Ranked variants of a minibinder against the 5'-nucleotidase SurE

The target, 5'-nucleotidase SurE: MKILITNDDGIFSEGIKTLAESLSPLGEIWVVAPDGERNAISHALTLHRPLRLIDLPHRHYAVNGTPSDCINIGVNFILKEKPGLIASGINKGGNLGDDINYSGTVAAAVEGTLMGIPSFAISLVAEKDFNFKPAADFALRLARFIIKKGLPARTLLNVNVPDTEGKEINQYKITTQGKNTHNNTIEEKIDPRGVKYYWIGRENEGFEDDDTSDLKAISQRLISITPLQVDLTHYSSFKELIKWNL

The starting minibinder, 92 residues long: MTNYKLKLLSSEIHMGTLMNTYEYKDFKVVTWYSPEEAMGVAFAQDGKTGLYVLKKKKLENLTKEEVKKEIFKLMDKVTKELEEKLKKYLSR

Co-folded model of the target and the binder:
Amino acid sequence: MKILITNDDGIFSEGIKTLAESLSPLGEIWVVAPDGERNAISHALTLHRPLRLIDLPHRHYAVNGTPSDCINIGVNFILKEKPGLIASGINKGGNLGDDINYSGTVAAAVEGTLMGIPSFAISLVAEKDFNFKPAADFALRLARFIIKKGLPARTLLNVNVPDTEGKEINQYKITTQGKNTHNNTIEEKIDPRGVKYYWIGRENEGFEDDDTSDLKAISQRLISITPLQVDLTHYSSFKELIKWNL
Amino acid sequence: MTNYKLKLLSSEIHMGTLMNTYEYKDFKVVTWYSPEEAMGVAFAQDGKTGLYVLKKKKLENLTKEEVKKEIFKLMDKVTKELEEKLKKYLSR
């Protein structure tokens, strides 16, 4: 079985190396990842410039593009067949609640799901001193389960693992996508030459107290597994809106 | 590693390949060898620019001792060539 691995942090990150090593018992590992860090990129394809592919040893490849570009090149050019599994991660930092919408880590799993390939994204919820081993061990257990049982059609898993400082963790919860409560900010700055520039920042004001959310599970130090669907239709609203007469 | 300008940070086995990680100014440098592909690579990047050297060499009709020598020569060659590319890039 071929397994395609990508990430958002780049081909040389410790997270992707640890993931590739952990999943190696399951089959032939192919790693296709960005040549550098691609944080805060949603599901995007590079259409305005050519992509470059660098062949690295042992089925590793670097691309000067997004995680979604890596999946497309990986499946359609490098493998020329659908792998049995796509794994995206392990990301430095969580991808929880509304942050899922800005995640290249999650977007790669969405891309694989759109191609009909069982896919999951995995992130380590830590601020510093990242130890990916417990998350990688869990990724192996999850991958074995997905290979045996499959996933529901057009469904990917978004996995967030709390920081255990290297300790094994197996307790998990199936969660909903939480709703962050924070405000975006714009900070104006002036560089040494007197030219204005701007930072987009976020103030985290907490989250809604929902017992089923990914955010709640992480606060309880449980692994969060959130099933996501690629169909964005809000079907309850669809039933209401077809009654409109404009 | 024979080049004192590249600061060795780690040496490890990753999925059957030998990987060395170095630091040179703002660049992270990775060199690695794949015995399966008879390939040596050196790659340097700083988040904006990537430089790389790739060499393949068929290792046919060699004893185990001869293979070890050729691996060392190959890795030394890719590492030195990458260092030259880095120096040239940084001097422009």
């Amino acid at each position: 079985m071929k397994i395609l691995i990508t990430n958002d942090d780049g081909i040389f990150s410790e997270g992707i190396k640890t993931l590739a090593e952990s999943l190696s018992p399951l089959g032939e590992i192919w790693v296709v990842a960005p040549d550098g860090e691609r944080n805060a990129i949603s599901h995007a394809l590079t259409l305005h410039r050519p992509l470059r592919l660098i062949d690295l040893p042992h089925r590793h490849y670097a691309v000067n593009g997004t995680p979604s570009d890596c999946i497309n090149i990986g499946v359609n050019f490098i493998l020329k067949e659908k792998p049995g599994l796509i794994a995206s991660g392990i990301n430095k930092g969580g991808n929880l609640g509304d942050d899922i919408n800005y995640s290249g880590t999650v977007a790669a799993a969405v891309e694989g799901t759109l191609m009909g390939i069982p896919s999951f994204a995995i992130s380590l919820v830590a601020e510093k001193d990242f130890n990916f081993k417990p998350a990688a061990d869990f990724a192996l257990r999850l991958a074995r389960f997905i290979i045996k049982k499959g996933l529901p059609a057009r469904t990917l898993l978004n996995v967030n693992v709390p920081d255990t400082e290297g300790k094994e963790i197996n307790q998990y919860k199936i969660t909903t996508q939480g709703k962050n409560t924070h405000n975006n900010t714009i900070e104006e700055k002036i560089d040494p030459r007197g030219v204005k520039y701007y930072w987009i920042g976020r103030e985290n004001e907490g989250f809604e107290d929902d017992d089923t959310s990914d955010l709640k599970a992480i606060s309880q130090r449980l692994i969060s597994i959130t099933p996501l669907q690629v169909d964005l239709t809000h079907y309850s609203s669809f039933k209401e809106l077809i009654k409109w007469n404009l | 590693m024979t080049n004192y300008k590249l600061k060795l940070l780690s040496s490890e086995i990753h999925m059957g390949t030998l990987m060395n990680t170095y630091e040179y100014k703002d660049f992270k440098v990775v060199t690695w060898y794949s015995p399966e592909e008879a390939m040596g690579v050196a790659f340097a990047q700083d988040g904006k620019t990537g430089l790389y050297v790739l060499k393949k060499k068929k290792l046919e009709n060699l004893t185990k001792e001869e293979v070890k020598k050729e691996i060392f020569k190959l890795m030394d060659k890719v590492t030195k060539e990458l260092e030259e590319k880095l120096k040239k890039y940084l001097s422009r």

The starting binder laid a five-stranded sheet across a site that combined a charged helix (target E14, K17 and E21), a loop bearing target F12, and a run of strand and loop from target I54 to H60. Binder strand 1 met the helix, while binder W32, S34, E37, M39 and V41 gathered around target P57. Binder V30 and F43 covered target F12. All structures here were computed rather than measured, and each verdict on binding is a prediction drawn from the modeled interface.

1. The first candidate carried V41E on binder strand 4, where the valine had rested against target P57. It came out far behind the starting design in the prediction. No reliable pose emerged, so there were no new contacts to inspect. A carboxylate facing a proline ring would probably have shed water without finding a polar partner.

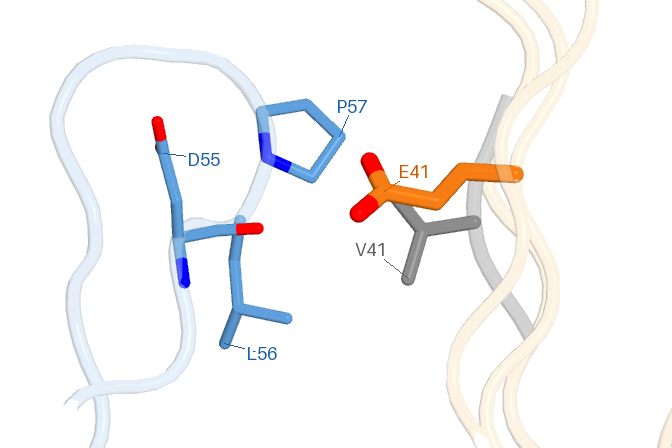
V41E near target D55, L56 and P57, with the old side chain gray, the new one orange and target residues blue, as in all the close-ups. The close-ups each come from a single predicted structure, whose polar contacts are dashed; the text goes by what most predictions agree on, which may be fewer bonds.

2. On binder strand 3, S34W replaced a small serine, also in contact with target P57, with tryptophan. The prediction put this candidate far behind the start, and it could not be placed on the target with confidence. The indole may have been too large for a spot already surrounded by other binder side chains.

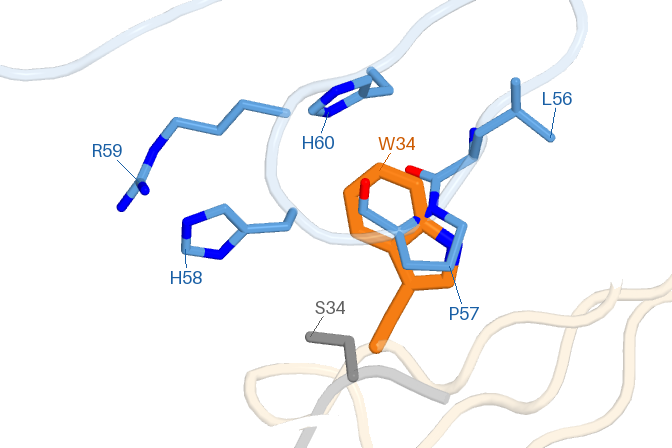
S34W laid onto the earlier design's pose, with target L56, P57, H58, R59 and H60.

3. S34Q exchanged the same binder serine beside target P57 for a longer, flexible polar residue. This candidate came out behind the start, which remained the running best. Its pose was also uncertain. Glutamine cost less than tryptophan had, which would fit a limit on space.

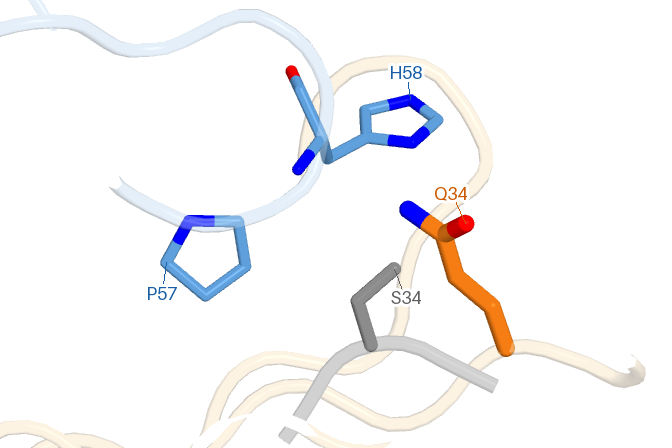
S34Q laid onto the earlier design's pose, beside target P57 and H58.

4. The mutation E36S removed a charge from a binder loop that only grazed target H58. It came out far ahead in the prediction and became the running best. The serine touched H58 just as lightly, so local contacts did not explain the gain. Elsewhere, binder V41 reached target F12, binder Y52 left target I54 to lie against target D35 and hydrogen-bond with it, and binder H14 lost its hydrogen bond to target H60. The smaller, neutral residue may have let the sheet settle differently.

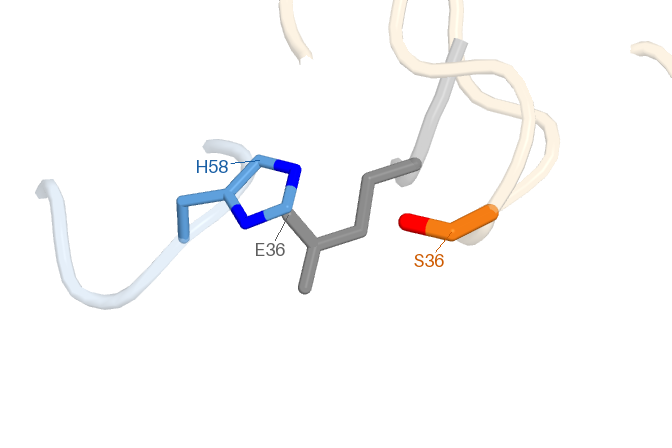
E36S near target H58, with the old binder laid onto the new pose.

5. With E36S carried forward, E12D shortened a glutamate on binder strand 1 that formed a salt bridge with target K17 but sat near the like charge of target E14. The candidate finished about level with the running best and was not kept. Aspartate preserved the bridge, lay against K17 and no longer approached E14, suggesting that the repulsion had cost little.

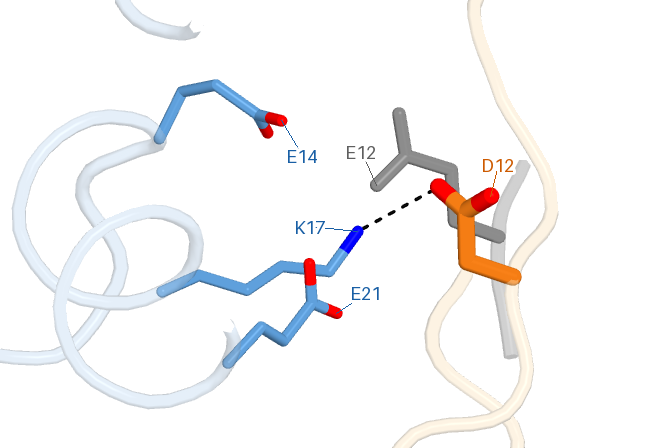
E12D with target E14, K17 and E21.

6. This candidate combined E12S, at the binder's salt bridge to target K17, with F43Q, at a strand 4 ring that leaned on target F12. Together they fell behind the running best in the prediction. Binder S12 hydrogen-bonded to K17, while Q43 still touched F12 and bonded to the backbone of target D35. Binder H14 also regained its bond to target H60. These polar contacts may not have repaid the loss of an ion pair and an aromatic contact, but the effects of the mutations could not be separated.

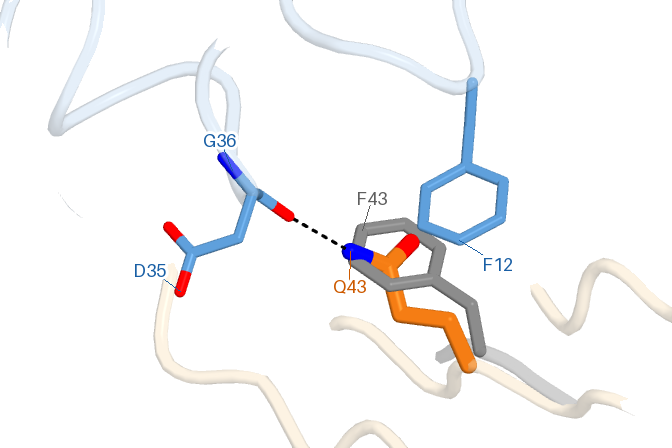
F43Q with target F12, D35 and G36.

7. H14V altered a histidine on binder strand 1 that lay across target K17 and E21 and hydrogen-bonded to E21. The candidate came out far behind. The pose shifted, leaving the valine in faint contact with target R52, while binder M15 lost target A20 and binder Y52 lost target G36. Valine suits a strand, but it was probably too short to hold this edge against the helix, and its side chain offered no hydrogen bond.

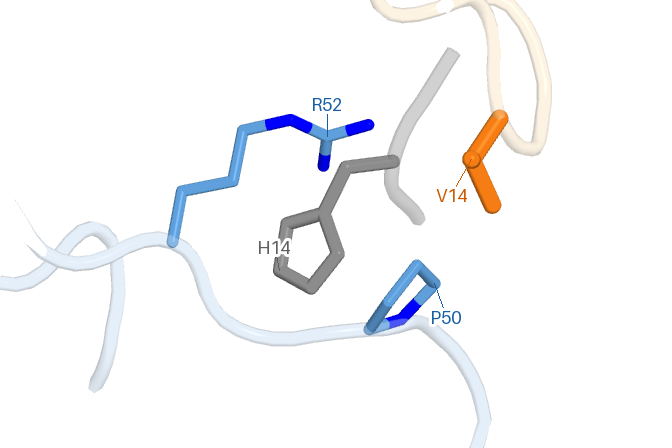
H14V near target P50 and R52, with the old binder laid onto the new pose.

8. Q45Y and L54F together added aromatic rings to binder strands 4 and 5. The glutamine had brushed target G36 and E37, and the leucine had sat against target F12 and I54. In the prediction the pair landed far behind the running best, with no dependable pose. Crowding was a plausible cause, though either ring, or both, could have been responsible.

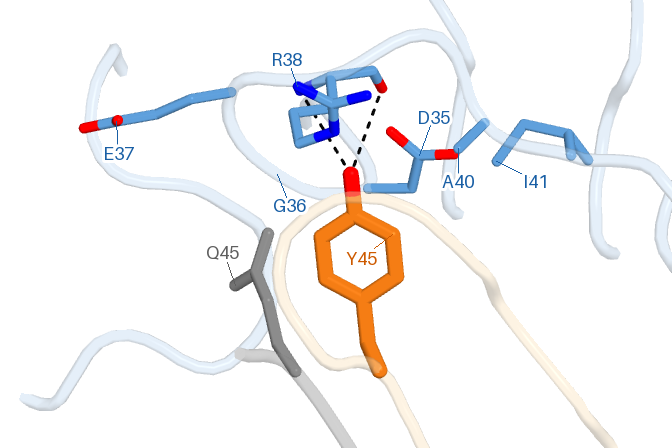
Q45Y with target D35, G36, E37, R38, A40 and I41.

9. Next came T17S with Y52H. Binder T17, on strand 2, had hydrogen-bonded to target H58, while Y52, on strand 5, had bonded to target D35 and covered D35 and G36. The candidate came out ahead, and both mutations joined E36S in the running best. The new residues kept those interactions, and S17 also nestled against H58. Binder H14 regained its bond to target H60, M19 reached target F12, W32 traded target F12 and L56 for H58, and V41 lost target F12. Smaller side chains with the same hydrogen bonds may have allowed a closer fit, though neither mutation could be credited alone.

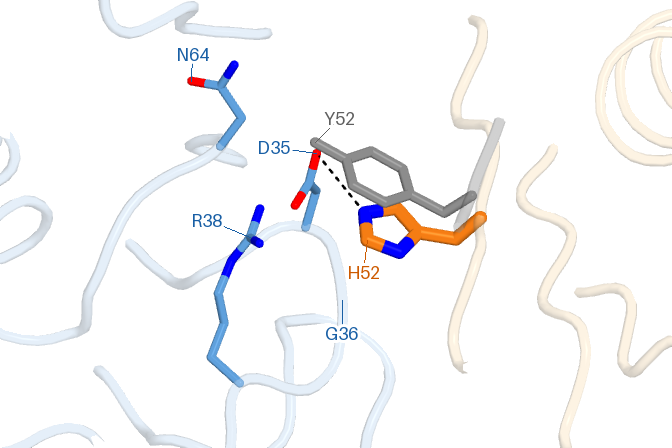
Y52H with target D35, G36, R38 and N64.

10. N61G removed the side chain of a binder loop residue that made no consistent contact with the target. The prediction was essentially unchanged, and the running best stood. Glycine made no lasting contact either, and any added flexibility apparently mattered little there.

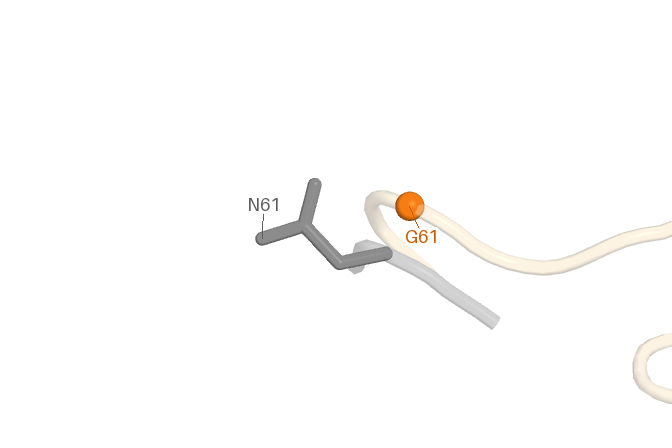
N61G, with no target residue close enough to be drawn.

11. On binder strand 5, K56Y replaced a lysine that lay along target I54 and D55, forming a salt bridge with D55 and a hydrogen bond to its backbone. This candidate came out behind in the prediction. Tyrosine retained only the contact with I54. The likely cost was the lost hold on D55, since lysine had supplied both an aliphatic stem for packing and a charged tip for the acid.

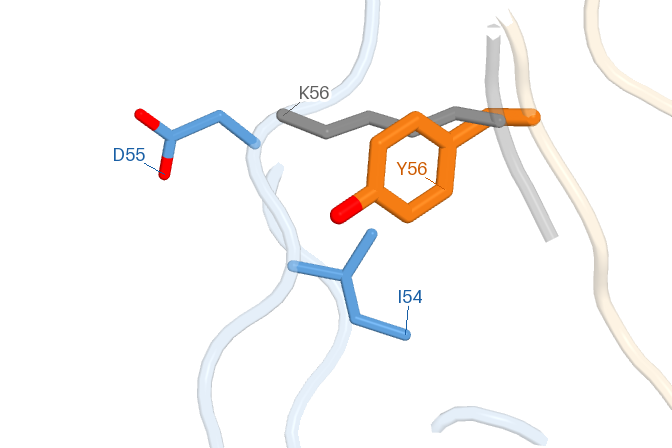
K56Y with target I54 and D55.

12. R92Q neutralized the side chain of the binder's last residue, which had no persistent target contact. It ranked about even with the running best and was not carried forward. Glutamine likewise found no regular partner, so this charge seemed to contribute little.

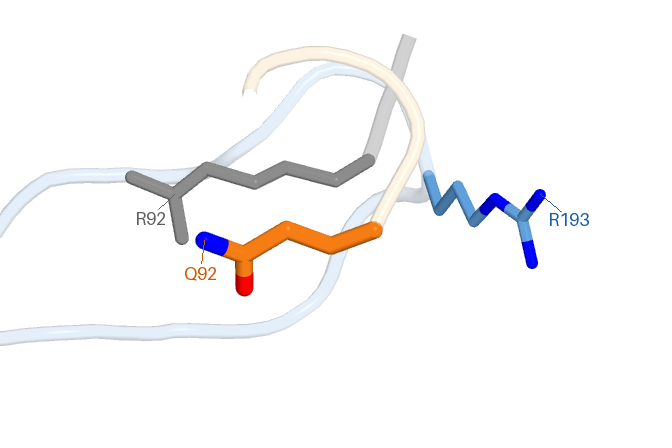
R92Q with target R193.

13. E12H put histidine in place of the binder glutamate that paired with target K17 close to target E14. The prediction left it roughly level, so glutamate stayed. Histidine rested against K17 without a salt bridge, and binder K56 lost its packing against target D55. Taken with E12D, this suggested that the bridge was dispensable, or that new packing and reduced repulsion offset its loss.

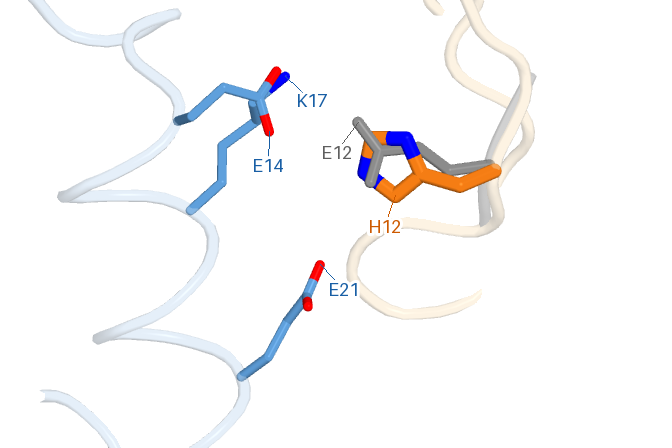
E12H with target E14, K17 and E21.

14. S34Q was now made in the binder carrying E36S, T17S and Y52H, where S34 still touched target P57. It came out far behind the running best. This time contacts could be read: glutamine met target P57 and H58 and hydrogen-bonded to H58, and binder M15 gained a backbone hydrogen bond to target E21. However, packing was lost between binder H14 and target E21, binder S17 and target H58, and binder M39 and target L56. The longer side chain seemed to make its contacts at the expense of the wider fit.

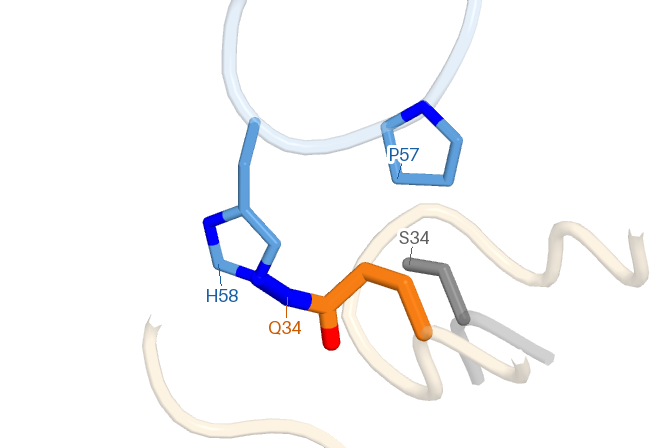
S34Q with target P57 and H58.

15. H14Y placed a larger ring where the binder histidine lay on target K17 and E21 and hydrogen-bonded to target E21 and H60. The prediction put it ahead, making it the running best. Tyrosine gave up the bond to E21, kept the one to H60, and spread across K17, E21 and H60. Binder M15 also reached target H60, and binder Q45 bonded to the backbone of target E37. Set beside H14V, the result suggested that this position rewarded a ring long enough to span the helix and H60.

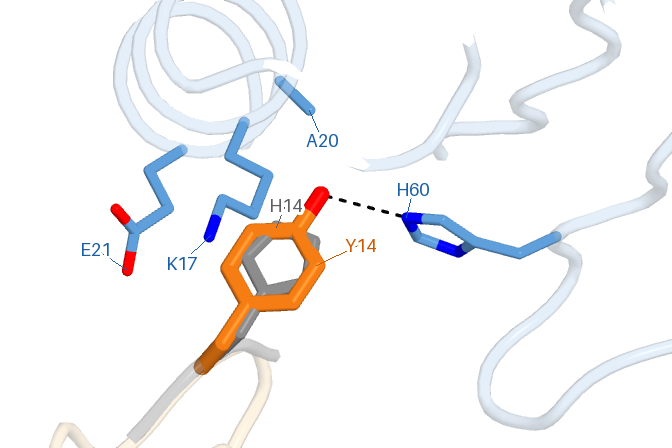
H14Y with target K17, A20, E21 and H60.

16. G50Y added a large side chain to binder strand 5, where glycine had only skimmed target E37 and N39. The candidate came out far behind in the prediction. Tyrosine found target I54, but binder F43 lost contact with target G36, and the hydrogen bonds from binder Q45 to the target E37 backbone and from binder H52 to target D35 disappeared. The ring probably pushed the sheet away from that target loop.

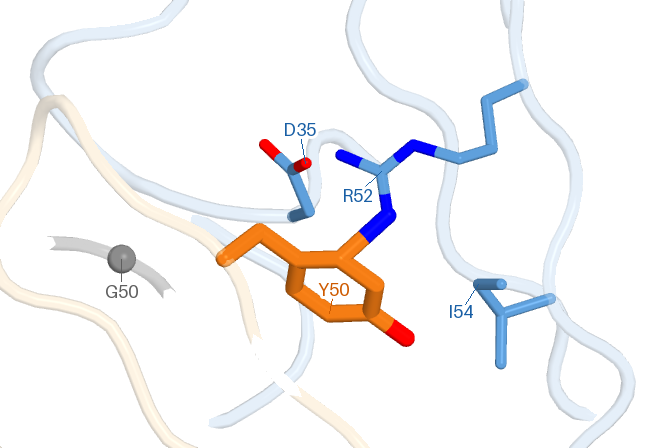
G50Y with target D35, R52 and I54, the old binder laid onto the new pose.

The best design overall was candidate 15, which carried H14Y, T17S, E36S and Y52H. It came out far ahead of the start in the prediction, with a confidently modeled interface.

Its sequence: MTNYKLKLLSSEIYMGSLMNTYEYKDFKVVTWYSPSEAMGVAFAQDGKTGLHVLKKKKLENLTKEEVKKEIFKLMDKVTKELEEKLKKYLSR

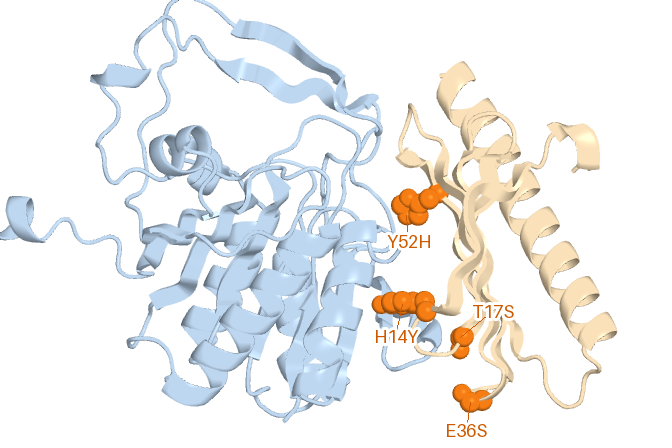
The whole final complex, with the target pale blue, the binder pale orange and the side chains that differ from the start as orange spheres.

Against this target, the predictions favored a close-fitting sheet with a nonpolar center. Binder W32, M39 and V41 surrounded target P57, while binder M19, V30, F43 and L54 covered target F12, although several of these positions were never varied. Around that center, they favored an aromatic ring with a polar tip at binder position 14, spanning target K17, E21 and H60, and a lysine at 56 for target D35. Serine was preferred at binder 34 and 36, as was the combination of serine at 17 and histidine at 52, hydrogen-bonded to target H58 and D35 respectively. Binder positions 12, 61 and 92 tolerated the single mutations tried.

The predictions disfavored an acid at binder 41, a short branched residue at 14, an aromatic replacement for lysine at 56, and added bulk at 34 or 50, along with the pairs E12S with F43Q and Q45Y with L54F. A larger side chain was favored where it extended the existing fit, as at 14, and disfavored where its new contacts came with losses across the sheet, as at 34 and 50.